A nanobody against the UPF0102 protein B5F78_12015 of Bacteroidales

Target sequence: MAEHNDLGKEGEDEAVRYLTEKGYCILHRNWRRGRNELDIIATKDGQLVFVEVKTRRNETYGHAEDAVNDRKIRTLVSLADSYIKKFELDLPARFDVITVIGEKPPFHIEHIENAFLPPIW

Starting nanobody, numbered sequentially along its chain: QVQLVESGGGLVQTGGSLRLSCAASGRTSGILAMGWFRQAPGKEREFVSSINLINERTFYANSVKGRFTISRDNAKNTVYLQMNSLKAEDTAVYYCAAARFLDSDMSPPDSYDYWGQGTQVTVSS

The two are predicted to dock like this:
Amino acid sequence: MAEHNDLGKEGEDEAVRYLTEKGYCILHRNWRRGRNELDIIATKDGQLVFVEVKTRRNETYGHAEDAVNDRKIRTLVSLADSYIKKFELDLPARFDVITVIGEKPPFHIEHIENAFLPPIW
Amino acid sequence: QVQLVESGGGLVQTGGSLRLSCAASGRTSGILAMGWFRQAPGKEREFVSSINLINERTFYANSVKGRFTISRDNAKNTVYLQMNSLKAEDTAVYYCAAARFLDSDMSPPDSYDYWGQGTQVTVSS
Repeated sequence: MAEHNDLGKEGEDEAVRYLTEKGYCILHRNWRRGRNELDIIATKDGQLVFVEVKTRRNETYGHAEDAVNDRKIRTLVSLADSYIKKFELDLPARFDVITVIGEKPPFHIEHIENAFLPPIW
Repeated sequence: QVQLVESGGGLVQTGGSLRLSCAASGRTSGILAMGWFRQAPGKEREFVSSINLINERTFYANSVKGRFTISRDNAKNTVYLQMNSLKAEDTAVYYCAAARFLDSDMSPPDSYDYWGQGTQVTVSS
């Protein structure tokens, strides 16, 4: 079975399910500009929430592996700015990270709200 | 402020069709969803349909699914409600509503910040 090849997609689907159950309104998934994309874009409590999804097979990982590096942060902030401008949004924004752990259901979810701050808009 | 103006209501025979329009004006850049509600005499205002203005996802009350279609004009802040196969039970004042915030369930009236004055739809046999 090639479950490993589909783990990222299953993880993202699970992140969407988790967010929906928590009352988030999902606006877009995999929103692209060029070769870069925003994984999940949602709203909650009057905030615009950009969510980066990470998928892992098991819990034997370090927190450093869950971190979003500075280059990735700049890319995500640039994409978020493009999204905000395209849809003319006037909401405070935040960036979250969801780590989905497991090879098959049930998955374990770790959700870090405000995982990083945009440097400059 | 946002002003909503409905149009397209009127008298129609059972089985007929009507198209309602709702034009939004004013500070519309903050509007994330629009919807239609209706109220018959002596009844509470009930959800009919909504559209998310960001991802264009639509929702319908069970009583109108397959008969009513909500849509929007890409060039303007106008939404439409195409009502087909009308029944006597569809007789009501129809209200357009707009929301500054999105919830996962936009059927409660309390989710909406702005309301139009309403347009009468009367379905007769």

All structures and binding outcomes described here are computed predictions, and none comes from an assay.

The first mutant has arginine in place of Ser29, in the nanobody's CDR1 loop, and is predicted to bind more strongly than the starting design. The starting design cannot be placed on the target with confidence, whereas the mutant settles with Arg29 lying against Glu88 in a target loop. A long, positively charged side chain plausibly suits this acidic neighbor, although the contact is one of packing and is not a salt bridge. This mutant becomes the reference, the best design so far and the one on which further changes are made.

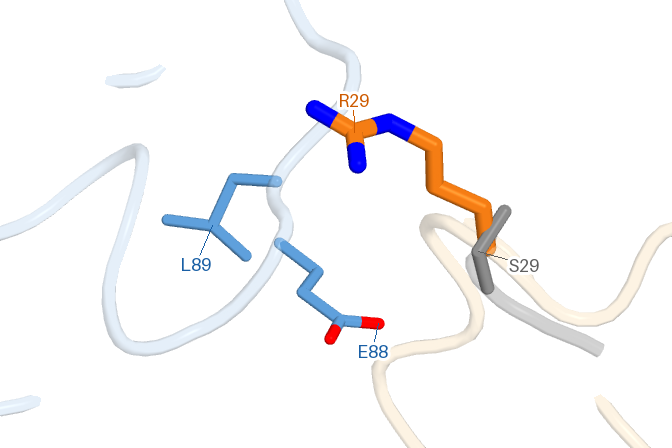
Arginine in place of Ser29 near target Glu88 and Leu89, with the old side chain in gray, the new one in orange and target residues in blue. Each close-up shows one of several predicted models, with close polar atoms joined by dashes; the description keeps to bonds found in a majority of the models.

With aspartate in place of Asn52, in CDR2, the nanobody is expected to bind far more weakly than the reference. Asn52 only grazes Cys25 and Leu27 on a target strand, yet the mutant has no dependable binding position. The two side chains are nearly the same shape, so the likely difficulty is a negative charge beside nonpolar residues, or the loss of the amide's hydrogen-bond donor. Asn52 stays.

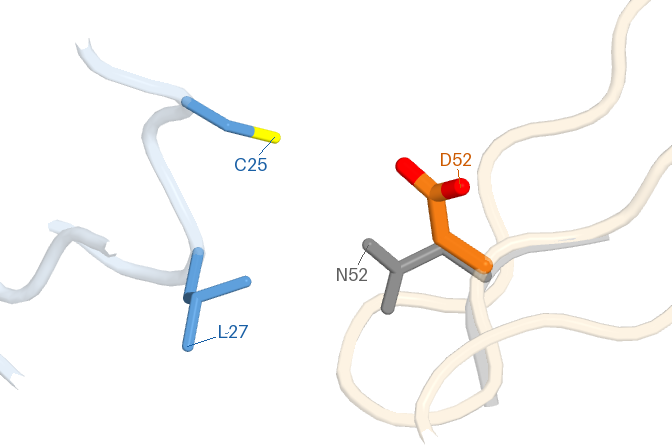
Aspartate in place of Asn52, with target Cys25 and Leu27.

Modelling leucine in place of Asn55, also in CDR2, suggests much poorer binding. Asn55 hydrogen-bonds to the backbone of target Ile26 and Leu27, and with leucine there the complex becomes uncertain. Leucine is similar in size but has no polar side-chain atoms, so it probably leaves those backbone groups without a partner. The change is dropped.

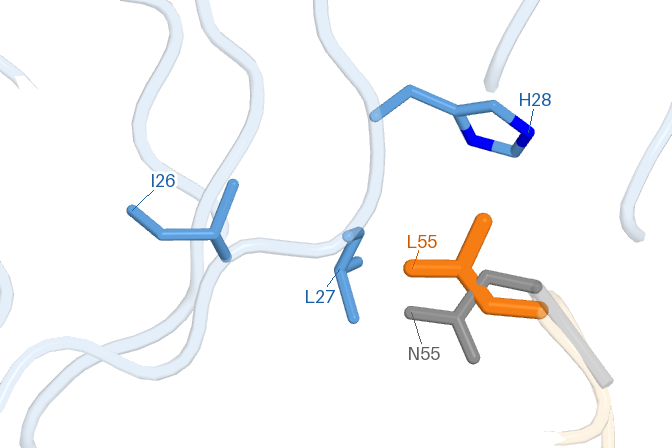
Leucine in place of Asn55, with target Ile26, Leu27 and His28.

Predicted binding for the mutant with tyrosine in place of Arg29 is far weaker than for the reference. The packing against target Glu88 gives way to an unresolved arrangement, as with the original serine. Since neither a small nor a large neutral residue serves, arginine's charge or flexible reach seems to matter, and it is retained.

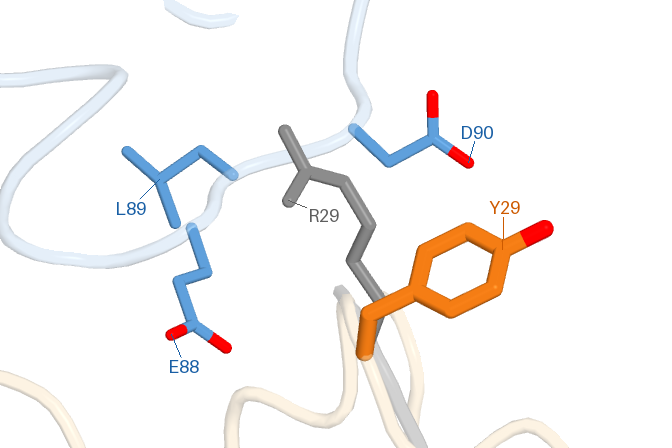
Tyrosine in place of Arg29, laid onto the earlier design's pose, with target Glu88, Leu89 and Asp90.

Judged against the reference, histidine in place of Gly30, in CDR1, greatly diminishes predicted binding. Gly30 makes a backbone-to-backbone hydrogen bond with target Glu88, while the mutant finds no convincing fit. Such a bond brings two main chains close together, and a side chain may obstruct that approach or disfavor a loop shape open to glycine. The reference stands.

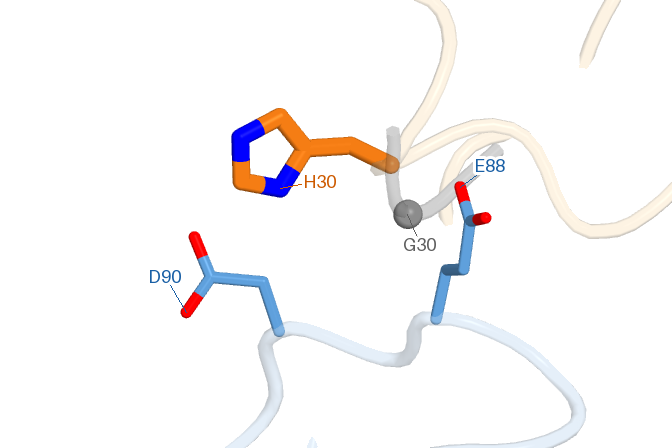
Histidine in place of Gly30, with target Glu88 and Asp90.

For methionine in place of Arg100, in CDR3, the predicted direction of binding is downward. Arg100 merely brushes target Leu91, and methionine makes no lasting contact. The larger differences are next door, where the nanobody's Phe101 loses its packing on target Thr43, Lys44 and Asp45, and its Leu102 meets target Cys25. Position 100 may therefore influence how the loop lies. Arginine is kept.

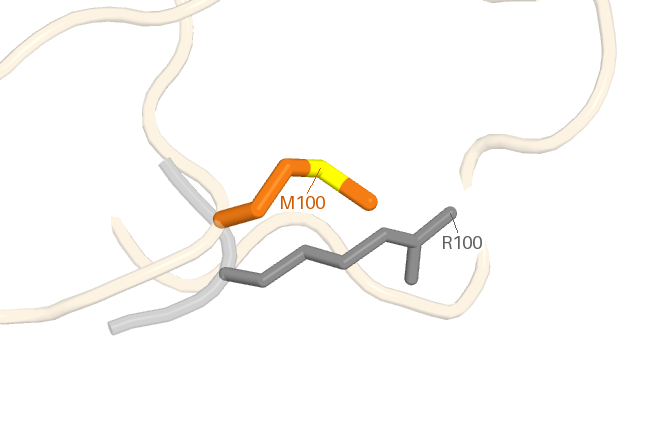
Methionine in place of Arg100, with no target residue near enough to be drawn.

Introducing glutamine in place of Asn52 is predicted to reduce affinity. The light contact shifts from target Cys25 and Leu27 to Cys25 and Ile26. In CDR3, Phe101 leaves target Thr43, Leu102 gains target Cys25, and Asp103 is no longer close to target Asp45. Keeping a neutral amide appears less costly than introducing aspartate, but the extra length may nudge the nanobody out of position. Asn52 again stays.

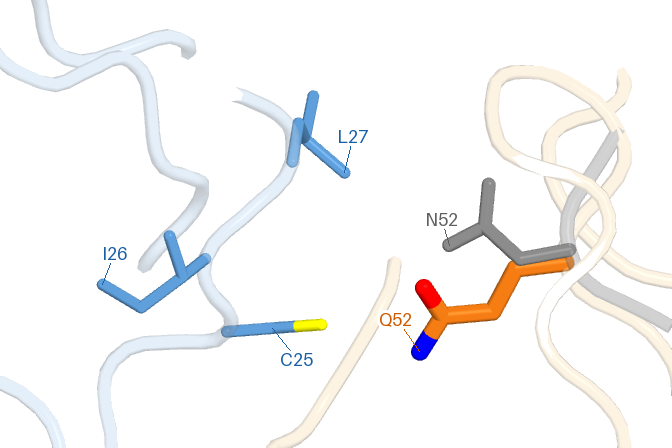
Glutamine in place of Asn52, with target Cys25, Ile26 and Leu27.

A mutant with leucine in place of Ile54, in CDR2, is computed to bind far more weakly than the reference. Ile54 rests on a hydrophobic cluster formed by target Leu27, Leu89 and the helix residue Phe87, but the leucine mutant cannot be reliably placed. These isomers differ in where they branch, which suggests that the site selects for shape as well as hydrophobicity. The change is not adopted.

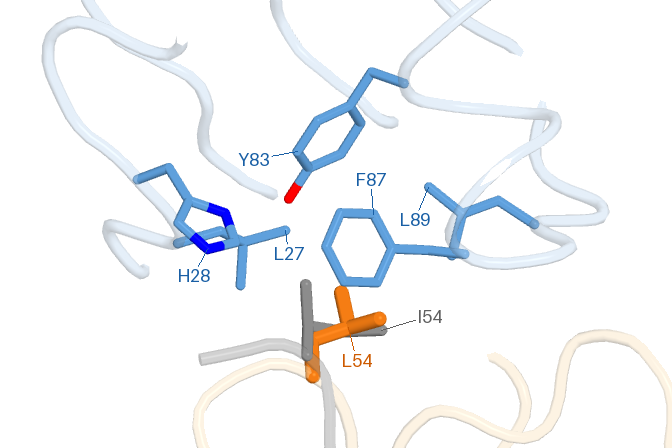
Leucine in place of Ile54, with target Leu27, His28, Tyr83, Phe87 and Leu89.

Modelling isoleucine in place of Arg100 points to poorer binding. Arginine's faint touch on target Leu91 is replaced by an uncertain complex, and so small a contact does not explain the loss. Like methionine, this hydrophobic replacement is set aside.

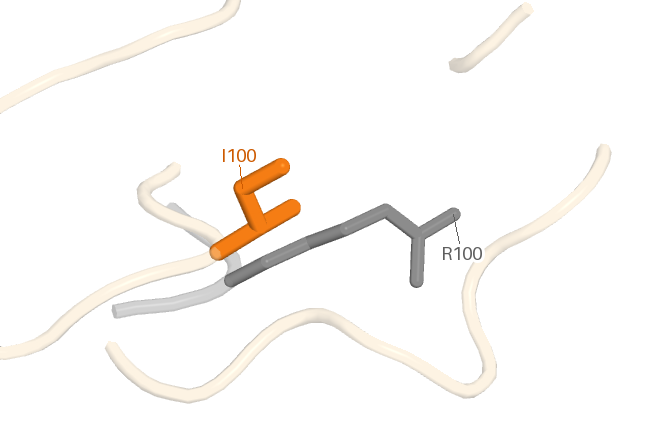
Isoleucine in place of Arg100, with no target residue near enough to be drawn.

With glutamate in place of Gly30, predicted binding falls far below that of the reference. Where glycine pairs with the backbone of target Glu88, the mutant has no settled arrangement. Repulsion from target Glu88 and Asp90 could contribute, but histidine fares similarly, so the mere presence of a side chain is the simpler explanation. Glycine remains.

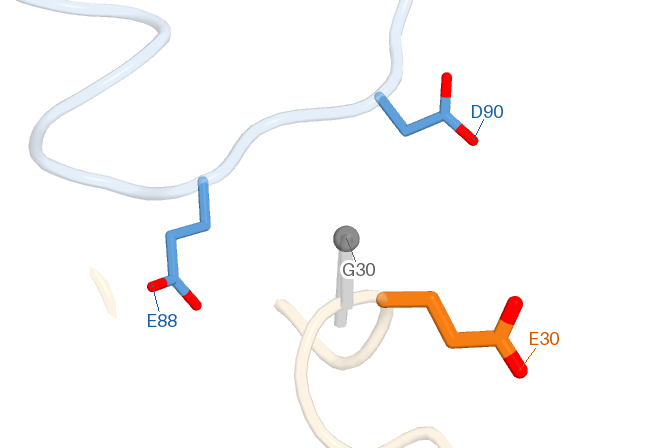
Glutamate in place of Gly30, with target Glu88 and Asp90.

Relative to the reference, arginine in place of Asp103, in CDR3, improves predicted binding. Asp103 sits close to target Asp45, one negative charge beside another, whereas Arg103 makes no persistent contact. The benefit thus probably comes from relieving repulsion. Other contacts shift too: Arg29 gains a hydrogen bond to the backbone of target Leu89 and Leu102 packs on target Cys25, while Phe101 comes away from target Thr43, Lys44 and Asp45. This mutant, carrying Arg29 and Arg103, is the new reference.

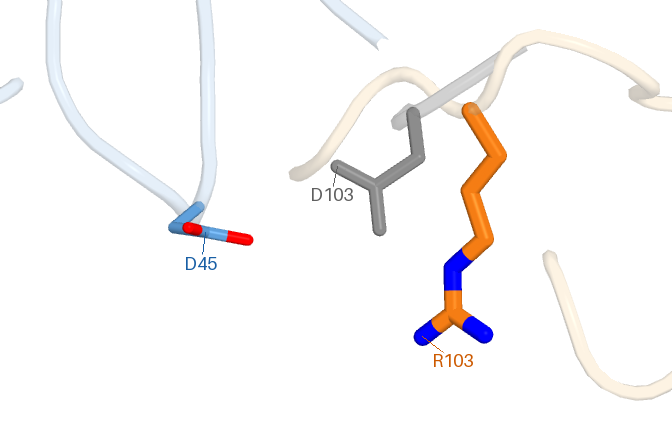
Arginine in place of Asp103, with target Asp45.

For leucine in place of Ile54, now on the Arg103 background, the predicted trend is steeply downward. Isoleucine's packing on target Leu27, Phe87 and Leu89 again gives way to an ill-defined complex. The same result on two backgrounds strengthens the inference that side-chain shape matters here, and Ile54 is kept.

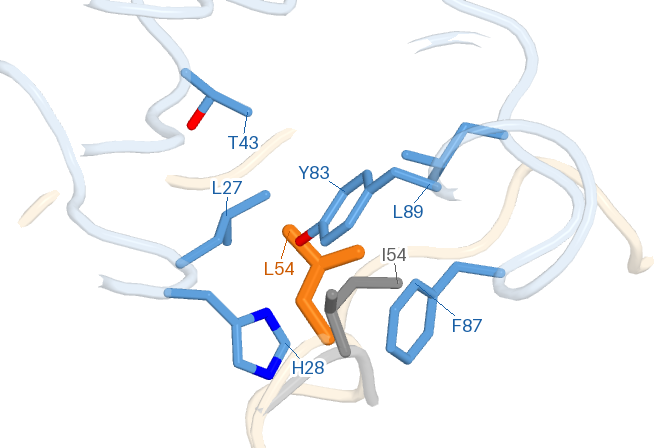
Leucine in place of Ile54, laid onto the earlier design's pose, with target Leu27, His28, Thr43, Tyr83, Phe87 and Leu89.

Placing asparagine in place of Arg100 is expected to lower affinity. On this background neither residue holds a steady contact with the target, although the mutant loses the hydrogen bond from Arg29 to the backbone of target Leu89. Polar and hydrophobic replacements alike fall short, so arginine may act indirectly, through its charge or through loop conformation; the contacts do not say which. The reference is unchanged.

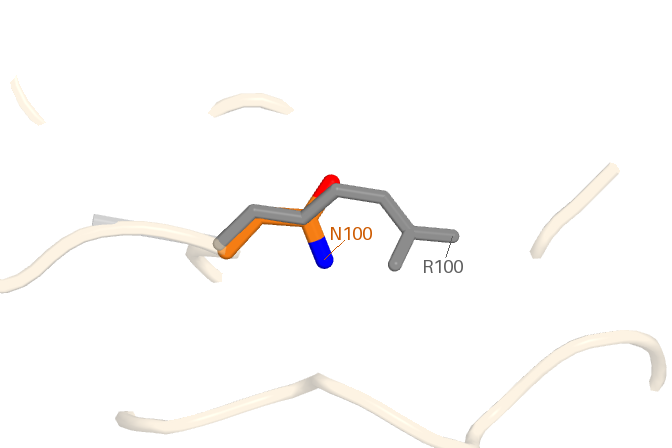
Asparagine in place of Arg100, with no target residue near enough to be drawn.

The mutant with valine in place of Leu102, in CDR3, is computed to bind more strongly than the reference. Leucine packs on target Cys25, while Val102 instead makes a backbone hydrogen bond to Thr43 on a target strand. Phe101 also gains packing on target Thr43, Lys44 and Leu91. The shorter side chain, which favors an extended backbone, may let the loop seat more closely. That apparently outweighs two lost contacts with target Leu89, the hydrogen bond from Arg29 and the packing of Ile54. Val102 joins Arg29 and Arg103 in the reference.

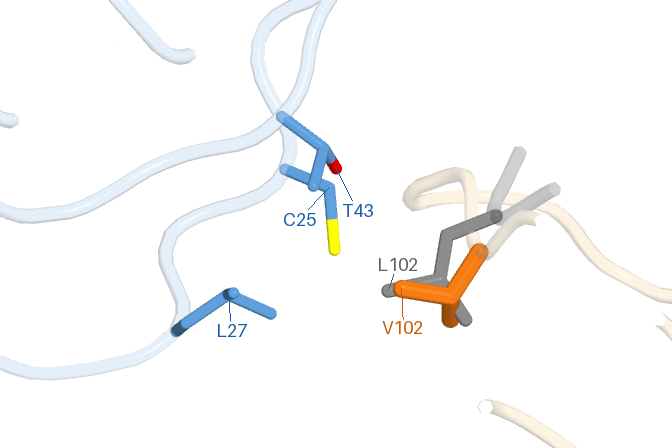
Valine in place of Leu102, with target Cys25, Leu27 and Thr43.

Modelling glutamine in place of Phe101 indicates poorer binding. The phenyl ring spans target Thr43, Lys44, Gly46 and Leu91, of which glutamine keeps only Gly46. Val102 loses its hydrogen bond to target Thr43 and moves onto Cys25, and Ile54 regains target Leu89. A flexible polar side chain seems a poor substitute for the ring's broad nonpolar face, so Phe101 stays.

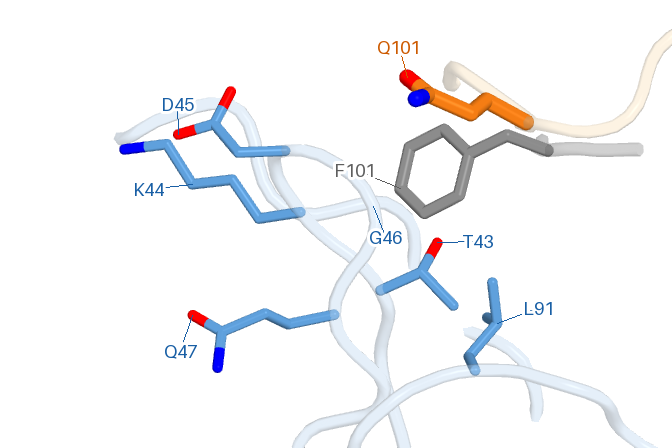
Glutamine in place of Phe101, with target Thr43, Lys44, Asp45, Gly46, Gln47 and Leu91.

Predicted binding with serine in place of Phe101 is lower than for the reference. Serine retains none of the ring's contacts in any steady way, and Val102 and Ile54 shift just as they do with glutamine. Together these mutants suggest that the ring both covers target surface and holds its neighbor in position to hydrogen-bond. This change is also discarded.

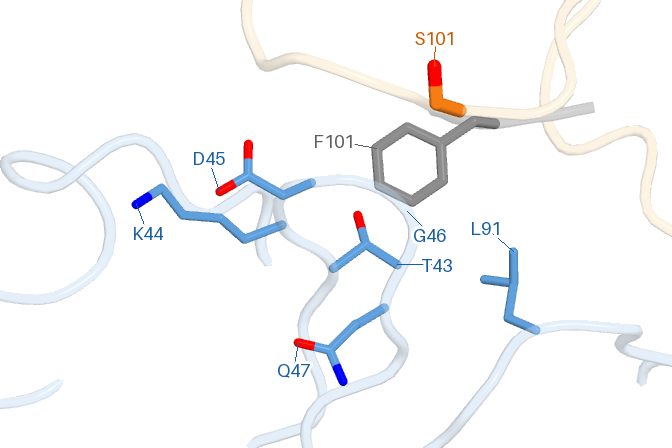
Serine in place of Phe101, with target Thr43, Lys44, Asp45, Gly46, Gln47 and Leu91.

Compared with the reference, alanine in place of Gly30 sharply diminishes predicted binding. Glycine by now only skims target Glu88, and alanine has no stable contact. Arg29 gains a salt bridge to target Glu88 and Val102 packs on target Cys25, but Phe101 loses target Thr43 and Lys44. Even a methyl group thus seems to disturb the fit, perhaps by altering the CDR1 backbone, and the new salt bridge does not compensate. Gly30 is retained.

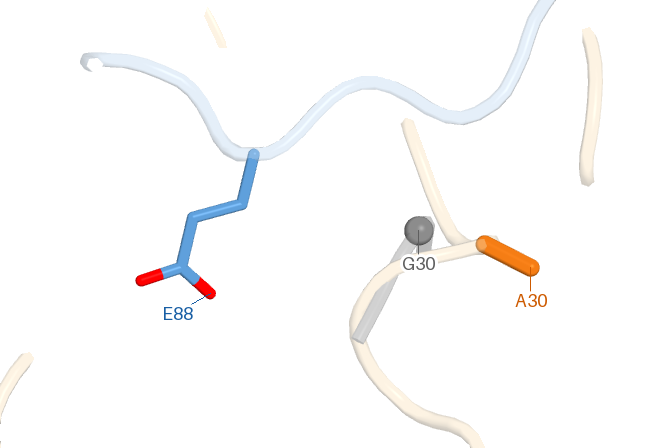
Alanine in place of Gly30, with target Glu88.

The best design overall has arginine in place of Ser29, valine in place of Leu102 and arginine in place of Asp103. It is predicted to bind far better than the starting nanobody, with a confidently modelled interface.

Final sequence: QVQLVESGGGLVQTGGSLRLSCAASGRTRGILAMGWFRQAPGKEREFVSSINLINERTFYANSVKGRFTISRDNAKNTVYLQMNSLKAEDTAVYYCAAARFVRSDMSPPDSYDYWGQGTQVTVSS

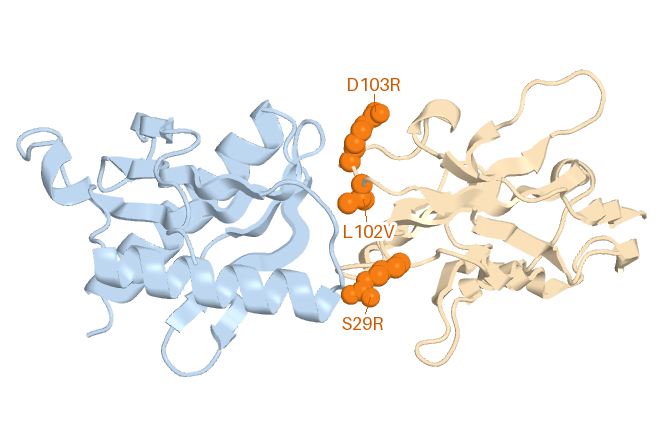
The whole final complex, with the target in pale blue, the nanobody in pale orange and the side chains that differ from the start as orange spheres.

The predictions favor a binder that combines shaped hydrophobic packing with backbone hydrogen bonds. In CDR1, Arg29 supplies a long basic side chain against target Glu88, and Leu32, which is not varied here, packs on target Leu91. In CDR2, the beta-branched Ile54 fits target Leu27 and Phe87, while the amide of Asn55 meets the backbone of target Ile26 and Leu27. In CDR3, the aromatic Phe101 covers target Thr43, Lys44, Gly46 and Leu91, and the compact Val102 accommodates a backbone hydrogen bond to Thr43.

Residues that make little contact also count, with glycine preferred at nanobody position 30, asparagine at 52, and arginine at 100 and 103. The predictions argue against a negative charge near target Asp45, a side chain at position 30, a charged or longer residue at 52, leucine at 54 or 55, and trading the ring at 101 for a smaller polar group.